Editing a minibinder against a CoA-binding protein from Phaeovulum veldkampii

The target, a CoA-binding protein or possibly one domain of it: MEPNDNILRGALDGAHVVAIVGLSPNPARPSYQVAQFWQGWGARIVPVNPGHAGELILGEQVWPDLAAIPAQTAVDTLDIFRRSEAVPDIVDQALVHLPQLAVIWMQLGIRHPQAAGRARARGLLVIEDRCPKIEAARLWFPGQPPTNYEV

The starting design, a 92-residue minibinder: QKPVLSEETVEELEEKFGEEVVETLEEALQNAEPDEEVEIEVNGVTIEFTIYSEGYVSIQVYKDDSDDFDDDSYVELQLFLNGEPATGTVSR

Predicted complex (target, then binder):
Amino acid sequence: MEPNDNILRGALDGAHVVAIVGLSPNPARPSYQVAQFWQGWGARIVPVNPGHAGELILGEQVWPDLAAIPAQTAVDTLDIFRRSEAVPDIVDQALVHLPQLAVIWMQLGIRHPQAAGRARARGLLVIEDRCPKIEAARLWFPGQPPTNYEV
Amino acid sequence: QKPVLSEETVEELEEKFGEEVVETLEEALQNAEPDEEVEIEVNGVTIEFTIYSEGYVSIQVYKDDSDDFDDDSYVELQLFLNGEPATGTVSR
């Protein structure tokens, strides 16, 4: 079921601590650009990438997996930049390690109905095949073409 | 309107995945319907993309055994149809 615009606004408004699985240090990648979006949105990002664990991306320490995130971090939102086949394990780890998690975003081209169903059964909002950066632009600047927006 | 890849994107994809992969991707981008999910495998490389009727495209190109945290074997792109990154900021 596709979330309506009020649900999407609520998900964006409630995002305060965002774990980003698959965050690349390359500024040309959507994961980096969406991480910048989250920071500009007033959220703290929590990068997760086993290939870059211990590095800094956008001023934040990179964790190797969701289990490694310090317990008091209170992640409320998960943004997944991994191919669909990797999603089930990520969701299962999120349900174990992120007790404050309320919202999962699976980025453009990424969807997994079974994993989404498991997360929804636990009361989470799951948004598949959508980008929070693009949705925020659409919701707050309706009727404009997809492009860069300056406020 | 059909997606166009920038010269920089083509060069990176050719370097990482080879010319045949890029030629396949470019041809498929010209032939796909809006909102159609496309998956193609060539030379052990998977190409996945969707052209969104809203005016952007999501592309994933990766080696079949890749760790998709590795930029040398997995490239993800979100682009406007003119080939520019679908970047931009909206802030609170």

The site on the target combined an arginine-rich region (Arg29, Arg82 and Arg83) with a largely nonpolar patch (Pro30, Leu108 and Ile134), and continued toward Trp41, Ala137 and Phe141. In the starting design, the binder's third and fourth strands lay across the patch, the loop between them faced the arginines, and the C-terminal tail reached Trp41.

All structures here were predicted, and every change in binding is a computational model's judgment of those interfaces, not a measurement. Each candidate was built from the incumbent, the best design up to that point, and compared with it. Edited residues always belong to the binder.

1. Tyr62→Ser ranked worse. In the binder's third strand, the tyrosine had rested against the target's Arg83, which the short serine hardly reached. Binder Asp71 also lost its salt bridge to target Arg29. An aromatic ring offers a broad face to an arginine side chain, and removing that face probably accounted for part of the cost. Tyr62 stayed.

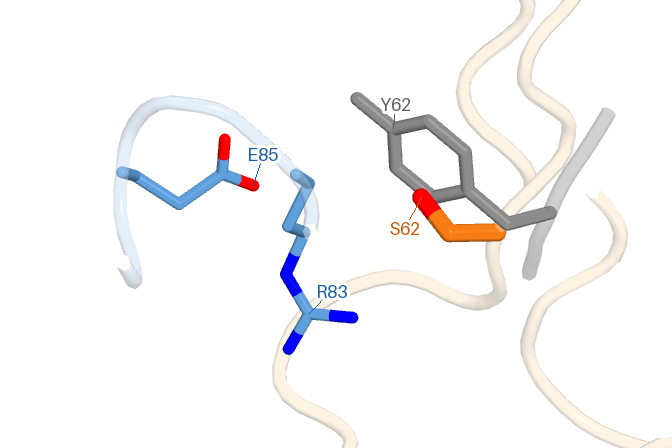
Tyr62→Ser beside target Arg83 and Glu85, with the old side chain in gray, the new one in orange and target residues in blue. Throughout, dashed lines are the polar contacts of just the one model drawn; only those that persist from model to model count as bonds in the text.

2. Glu12→Phe + Lys16→His, both in the first helix, was predicted to be deleterious. Glu12 had formed a salt bridge with target Arg29, whereas phenylalanine only grazed it. Lys16 had placed a like charge near the same arginine, and histidine made no consistent contact. Binder Asp71 exchanged its own salt bridge with Arg29 for a backbone hydrogen bond. Losing two charge pairs plausibly outweighed any relief from repulsion, although the edits could not be judged separately.

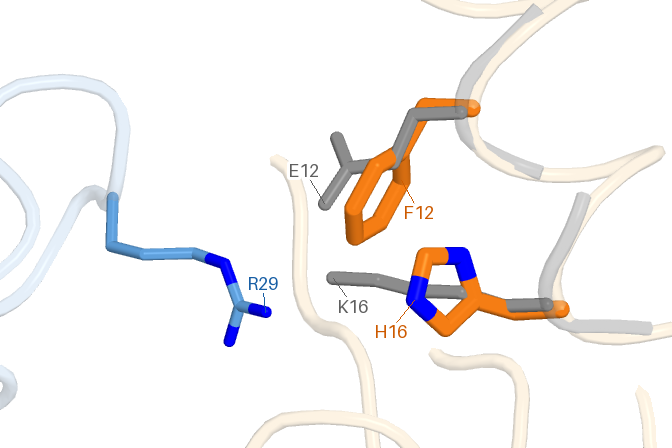
Glu12→Phe + Lys16→His near target Arg29.

3. Phe69→Asp + Val90→Ile ranked lower than the incumbent. In the binder's loop, Phe69 had leaned on target Pro50 and Arg82; aspartate still touched Pro50 and formed a salt bridge with Arg82. In the tail, isoleucine kept valine's contacts with target Ala137 and Phe141 and added Phe37, Trp41 and Lys133. Both look like gains, so the contacts alone did not explain the result. Neither edit was kept.

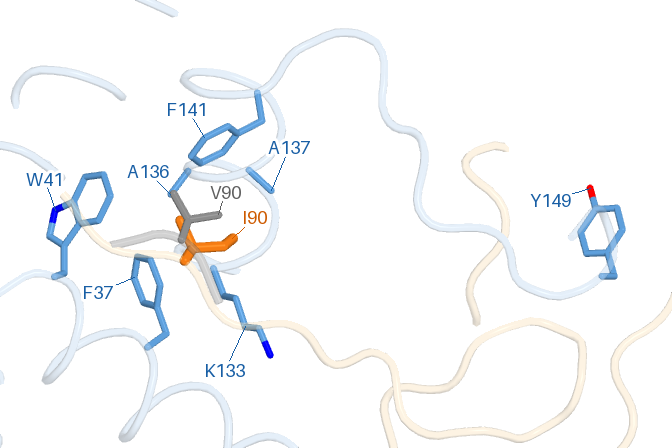
Val90→Ile among target Phe37, Trp41, Lys133, Ala137 and Phe141.

4. Asp71→Tyr ranked far worse. This loop aspartate had hydrogen-bonded to target Ser24 and paired with Arg29. With tyrosine, the binder could not be placed on the target with confidence, leaving no new contacts to interpret. A small, negatively charged side chain presumably suited this polar spot better than a bulky neutral ring.

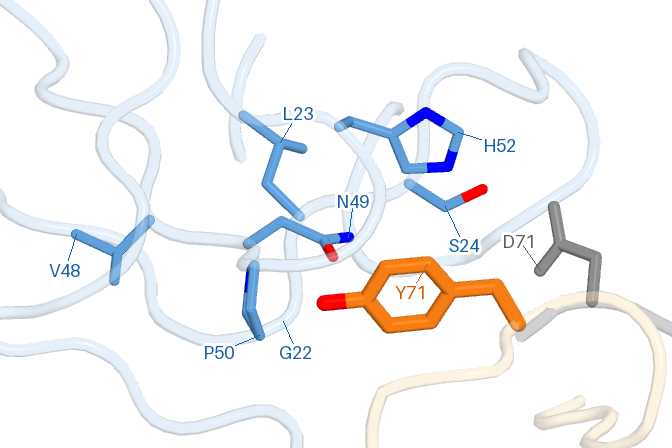
Asp71→Tyr, laid onto the earlier design's pose, near target Ser24, Asn49, Pro50 and His52.

5. For Gln78→Glu, the predicted effect was strongly negative. From the fourth strand, glutamine had touched target Pro30 and Leu108 and hydrogen-bonded to Gln107. The variant had no reliable docked position. Glutamate has almost the same shape, but it carries a charge and cannot donate a hydrogen bond, so the likely problem was burying that charge among mostly nonpolar neighbors.

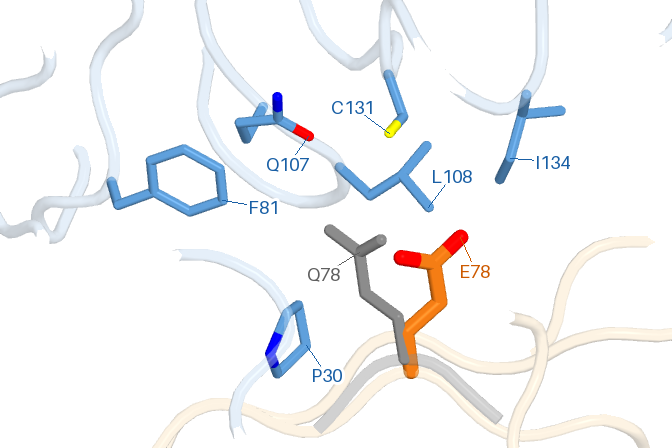
Gln78→Glu with target Pro30, Phe81, Gln107, Leu108, Cys131 and Ile134.

6. Asp71→Gln + Gln78→Glu ranked far lower. Again the predicted arrangement was too uncertain to show what replaced the contacts of Asp71 with target Ser24 and Arg29, or of Gln78 with the patch. Since Glu78 alone had already caused a large drop, this candidate revealed little about glutamine at position 71, beyond its failure to rescue the pair.

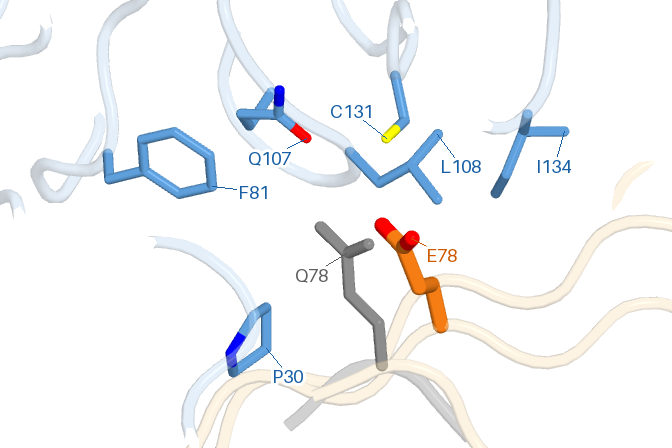
Gln78→Glu facing target Pro30, Gln107 and Leu108.

7. Thr89→Gly was predicted to be beneficial, and became the incumbent. The threonine, in the binder's tail, had only brushed target Tyr149, and glycine came just as lightly against Lys133. These contacts did not account for the gain. Glycine allows backbone angles that other residues disfavor, so it may have let the tail settle more easily.

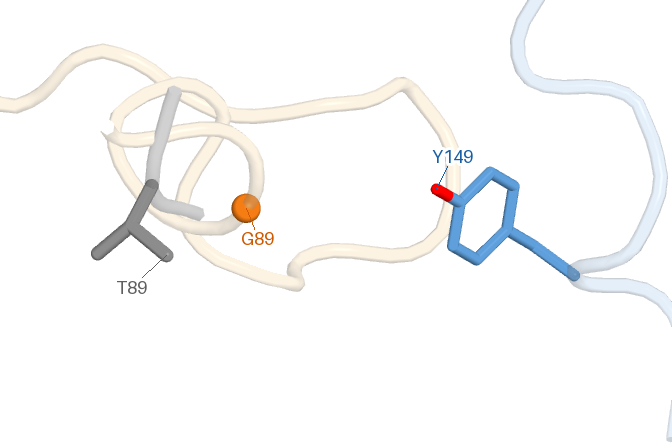
Thr89→Gly near target Tyr149.

8. Asp68→Pro + Gln78→Tyr ranked better, and both edits were carried forward. Asp68 had lain against target Arg82 and Arg83, with a salt bridge to the latter; proline instead touched Arg83, Glu85 and Ala86. Tyr78 preserved glutamine's contacts with target Pro30, Leu108 and Gln107, and added Cys131 and a hydrogen bond to the Leu108 backbone. A ring with a hydroxyl seems well matched to a nonpolar surface that also exposes polar groups.

The binder also shifted. Its Phe69 gained a backbone hydrogen bond to target Arg82 and contact with Ile90, and its Asp71 bonded to target Asn49, while its Thr87 left target Pro30, Gln33 and Val34. This candidate alone could not divide the credit between the edits.

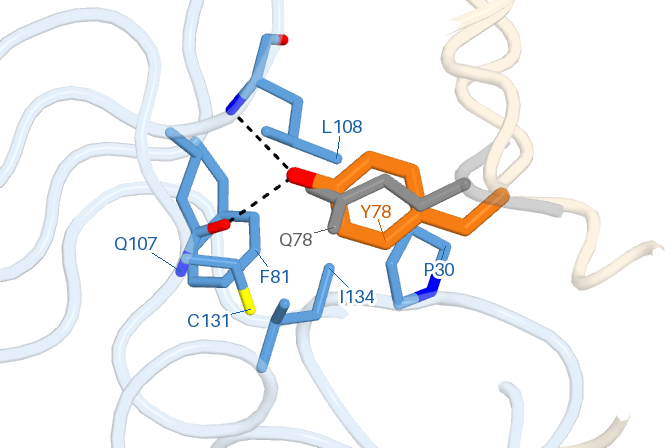
Gln78→Tyr among target Pro30, Phe81, Gln107, Leu108, Cys131 and Ile134.

9. Ser66→Tyr was predicted to be neutral. This loop residue had hydrogen-bonded through its backbone to target Arg83, and tyrosine lay against that arginine instead. Nearby, binder Pro68 and Phe69 both lost contact with target Ala86, and Phe69 gave up its backbone bond to Arg82 while gaining Pro50. The gains and losses may have roughly canceled. The incumbent kept its serine.

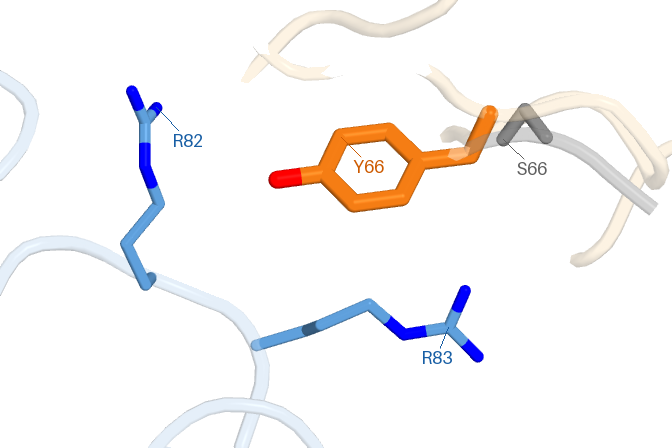
Ser66→Tyr beside target Arg82 and Arg83.

10. Glu12→Arg + Phe69→Pro ranked much worse. No trustworthy pose emerged, and either edit could have been responsible. Arginine put a positive charge where Glu12 had paired with target Arg29. Proline removed the ring that had met target Arg82, Ala86 and Ile90; it also restricts the backbone and has no amide hydrogen, which could have disturbed the backbone bond to Arg82.

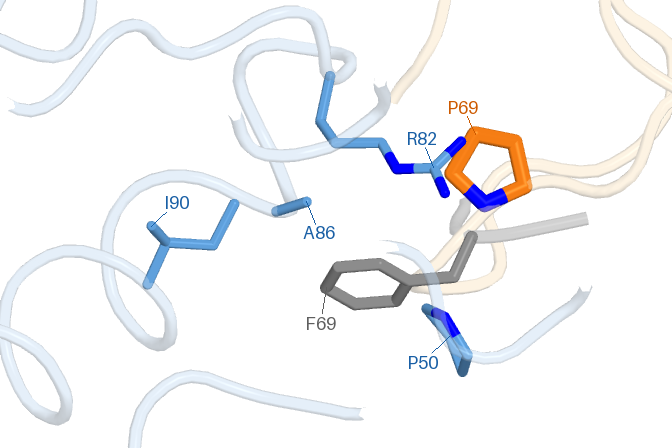
Phe69→Pro, laid onto the earlier design's pose, with target Pro50, Arg82, Ala86 and Ile90.

11. On its own, Phe69→Asp had a negative predicted effect. Aspartate formed a salt bridge with target Arg82, but gave up phenylalanine's backbone bond to that residue and its contacts with target Ala86 and Ile90. Binder Pro68 also lost Ala86. An exposed charge pair competes with water and apparently could not repay the lost nonpolar contact. The same edit may have hurt candidate 3, though the incumbent had since changed.

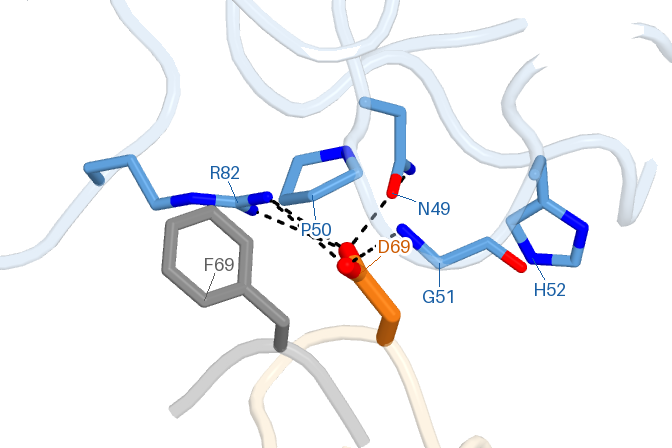
Phe69→Asp near target Asn49, Pro50, His52 and Arg82, with the old binder laid onto the new pose.

12. Glu76→Met ranked higher and became the incumbent. In the fourth strand, glutamate had touched only target Pro30. Methionine kept that contact and reached target Phe81 and Ile110, while binder Gln60 gained a hydrogen bond to the backbone of target Gly109. A flexible, uncharged side chain probably fitted these hydrophobic neighbors better than a carboxylate, echoing the result with glutamate at position 78.

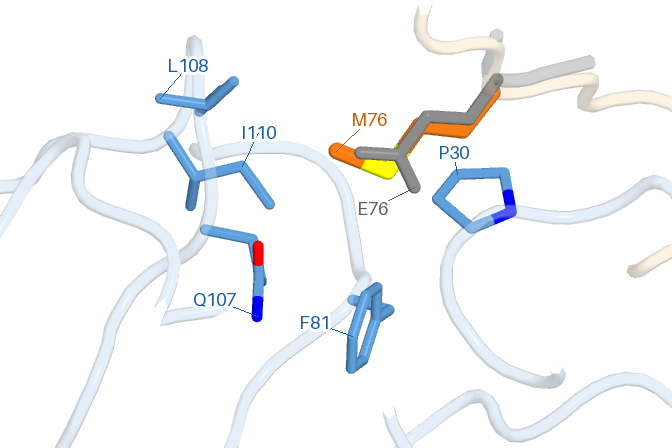
Glu76→Met among target Pro30, Phe81, Gln107, Leu108 and Ile110.

13. Tyr56→His + Pro68→Val was predicted to be strongly deleterious. From the third strand, Tyr56 had covered target Leu108 and Ile134; histidine made only glancing contact with Glu2, Arg111, Asp129 and Arg130. Valine held no lasting contact where Pro68 had met target Arg83 and Ala86. The binder moved, its Tyr52 lost target Leu108 and Gly109, and its Ser66 lost the bond to Arg83. Both the patch and the arginine region were affected, so neither edit could be singled out.

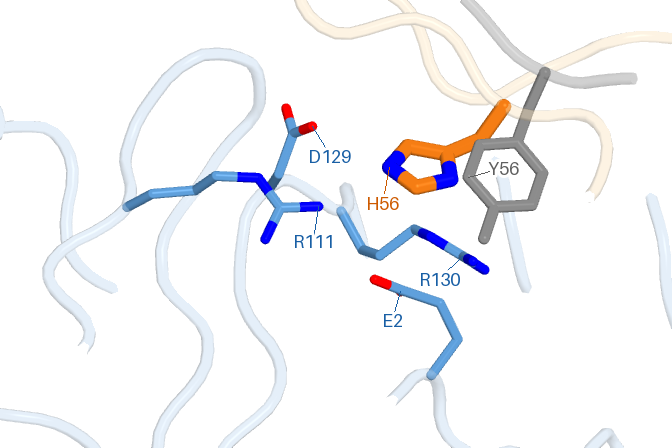
Tyr56→His near target Glu2, Arg111, Asp129 and Arg130, with the old binder laid onto the new pose.

14. Tyr52→Phe + Ala86→Arg ranked about level with the incumbent and was not adopted. In the second strand, phenylalanine still touched target Leu108, but lost tyrosine's hydrogen bonds to Asp129 and the Gly109 backbone. In the tail, alanine had scarcely met the target, whereas arginine lay along target Gln144 and hydrogen-bonded to it. One edit may have offset the other, or both may have mattered little.

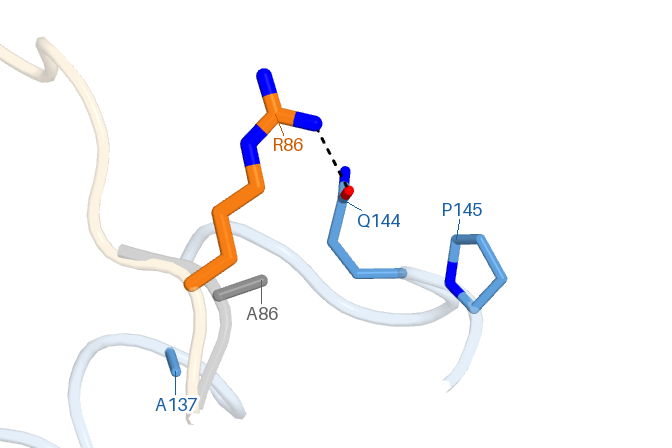
Ala86→Arg near target Ala137, Gln144 and Pro145.

15. Tyr78→Gln, a return to the starting residue, ranked worse. Glutamine still touched target Pro30 and Leu108, but lacked tyrosine's contact with Cys131 and its hydrogen bonds to Gln107 and the Leu108 backbone. The pose changed: the binder's N-terminus picked up target Tyr149 and Glu150, while its Tyr52 lost target Gly109 and Asp129 and its Pro85 lost Ile134. Because Pro68 remained, this showed that Tyr78 contributed in its own right.

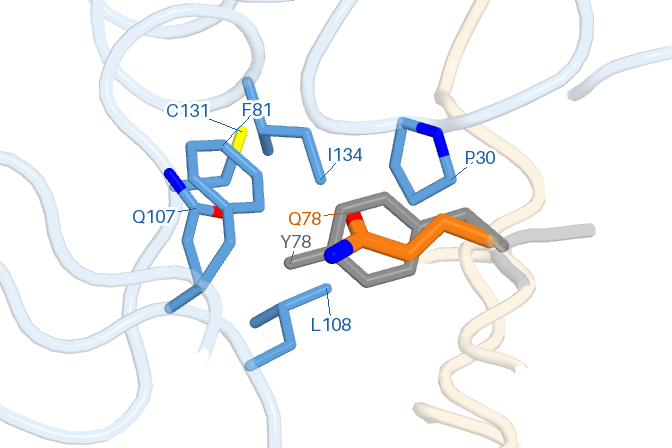
Tyr78→Gln with target Pro30, Phe81, Gln107, Leu108, Cys131 and Ile134.

16. Tyr74→Glu ranked far lower. In the fourth strand, the ring had rested against target Arg82 and Arg83. Glutamate might seem a natural partner for them, yet it made no persistent contact. The binder shifted, and its Tyr56, Phe69 and Tyr78 lost target Leu108, Ile90 and Cys131, respectively. The ring probably helped seat the whole interface in a way that an opposite charge could not.

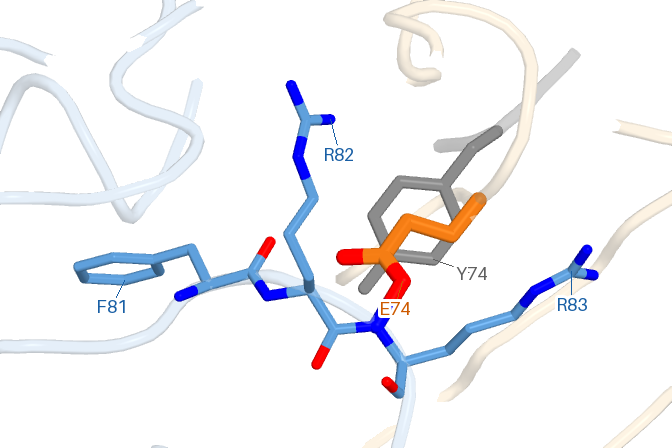
Tyr74→Glu beside target Phe81, Arg82 and Arg83.

The best design overall was candidate 12, carrying Asp68→Pro + Glu76→Met + Gln78→Tyr + Thr89→Gly. It ranked far better than the start, and its interface was predicted with confidence.

The final sequence: QKPVLSEETVEELEEKFGEEVVETLEEALQNAEPDEEVEIEVNGVTIEFTIYSEGYVSIQVYKDDSDPFDDDSYVMLYLFLNGEPATGGVSR

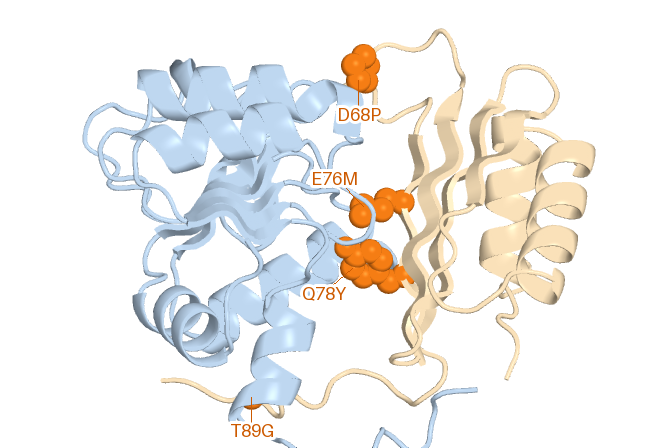
The whole final complex, with the target in pale blue, the binder in pale orange and side chains that differ from the start as orange spheres.

Against this target, the predictions favored uncharged side chains filling the patch around Pro30, Phe81, Leu108 and Ile110. The clearest cases were a flexible hydrophobic methionine at binder position 76 and a tyrosine, able both to pack and to hydrogen-bond, at 78. Binder Tyr52 and Tyr56 flanked target Leu108, though neither was tested alone. Against target Arg82 and Arg83, the predictions favored aromatic rings at binder positions 62, 69 and 74. They also supported a small acid at 71, which ended up paired with target Arg82, and glycine at 89. Evidence for binder Glu12 and Pro68 came only from paired edits.

The predictions argued against acids at binder positions 76 and 78, a bulky ring at 71, and shrinking the ring at 62 to serine. They also argued against replacing the rings at 69 and 74 with acids, however inviting the neighboring arginines looked.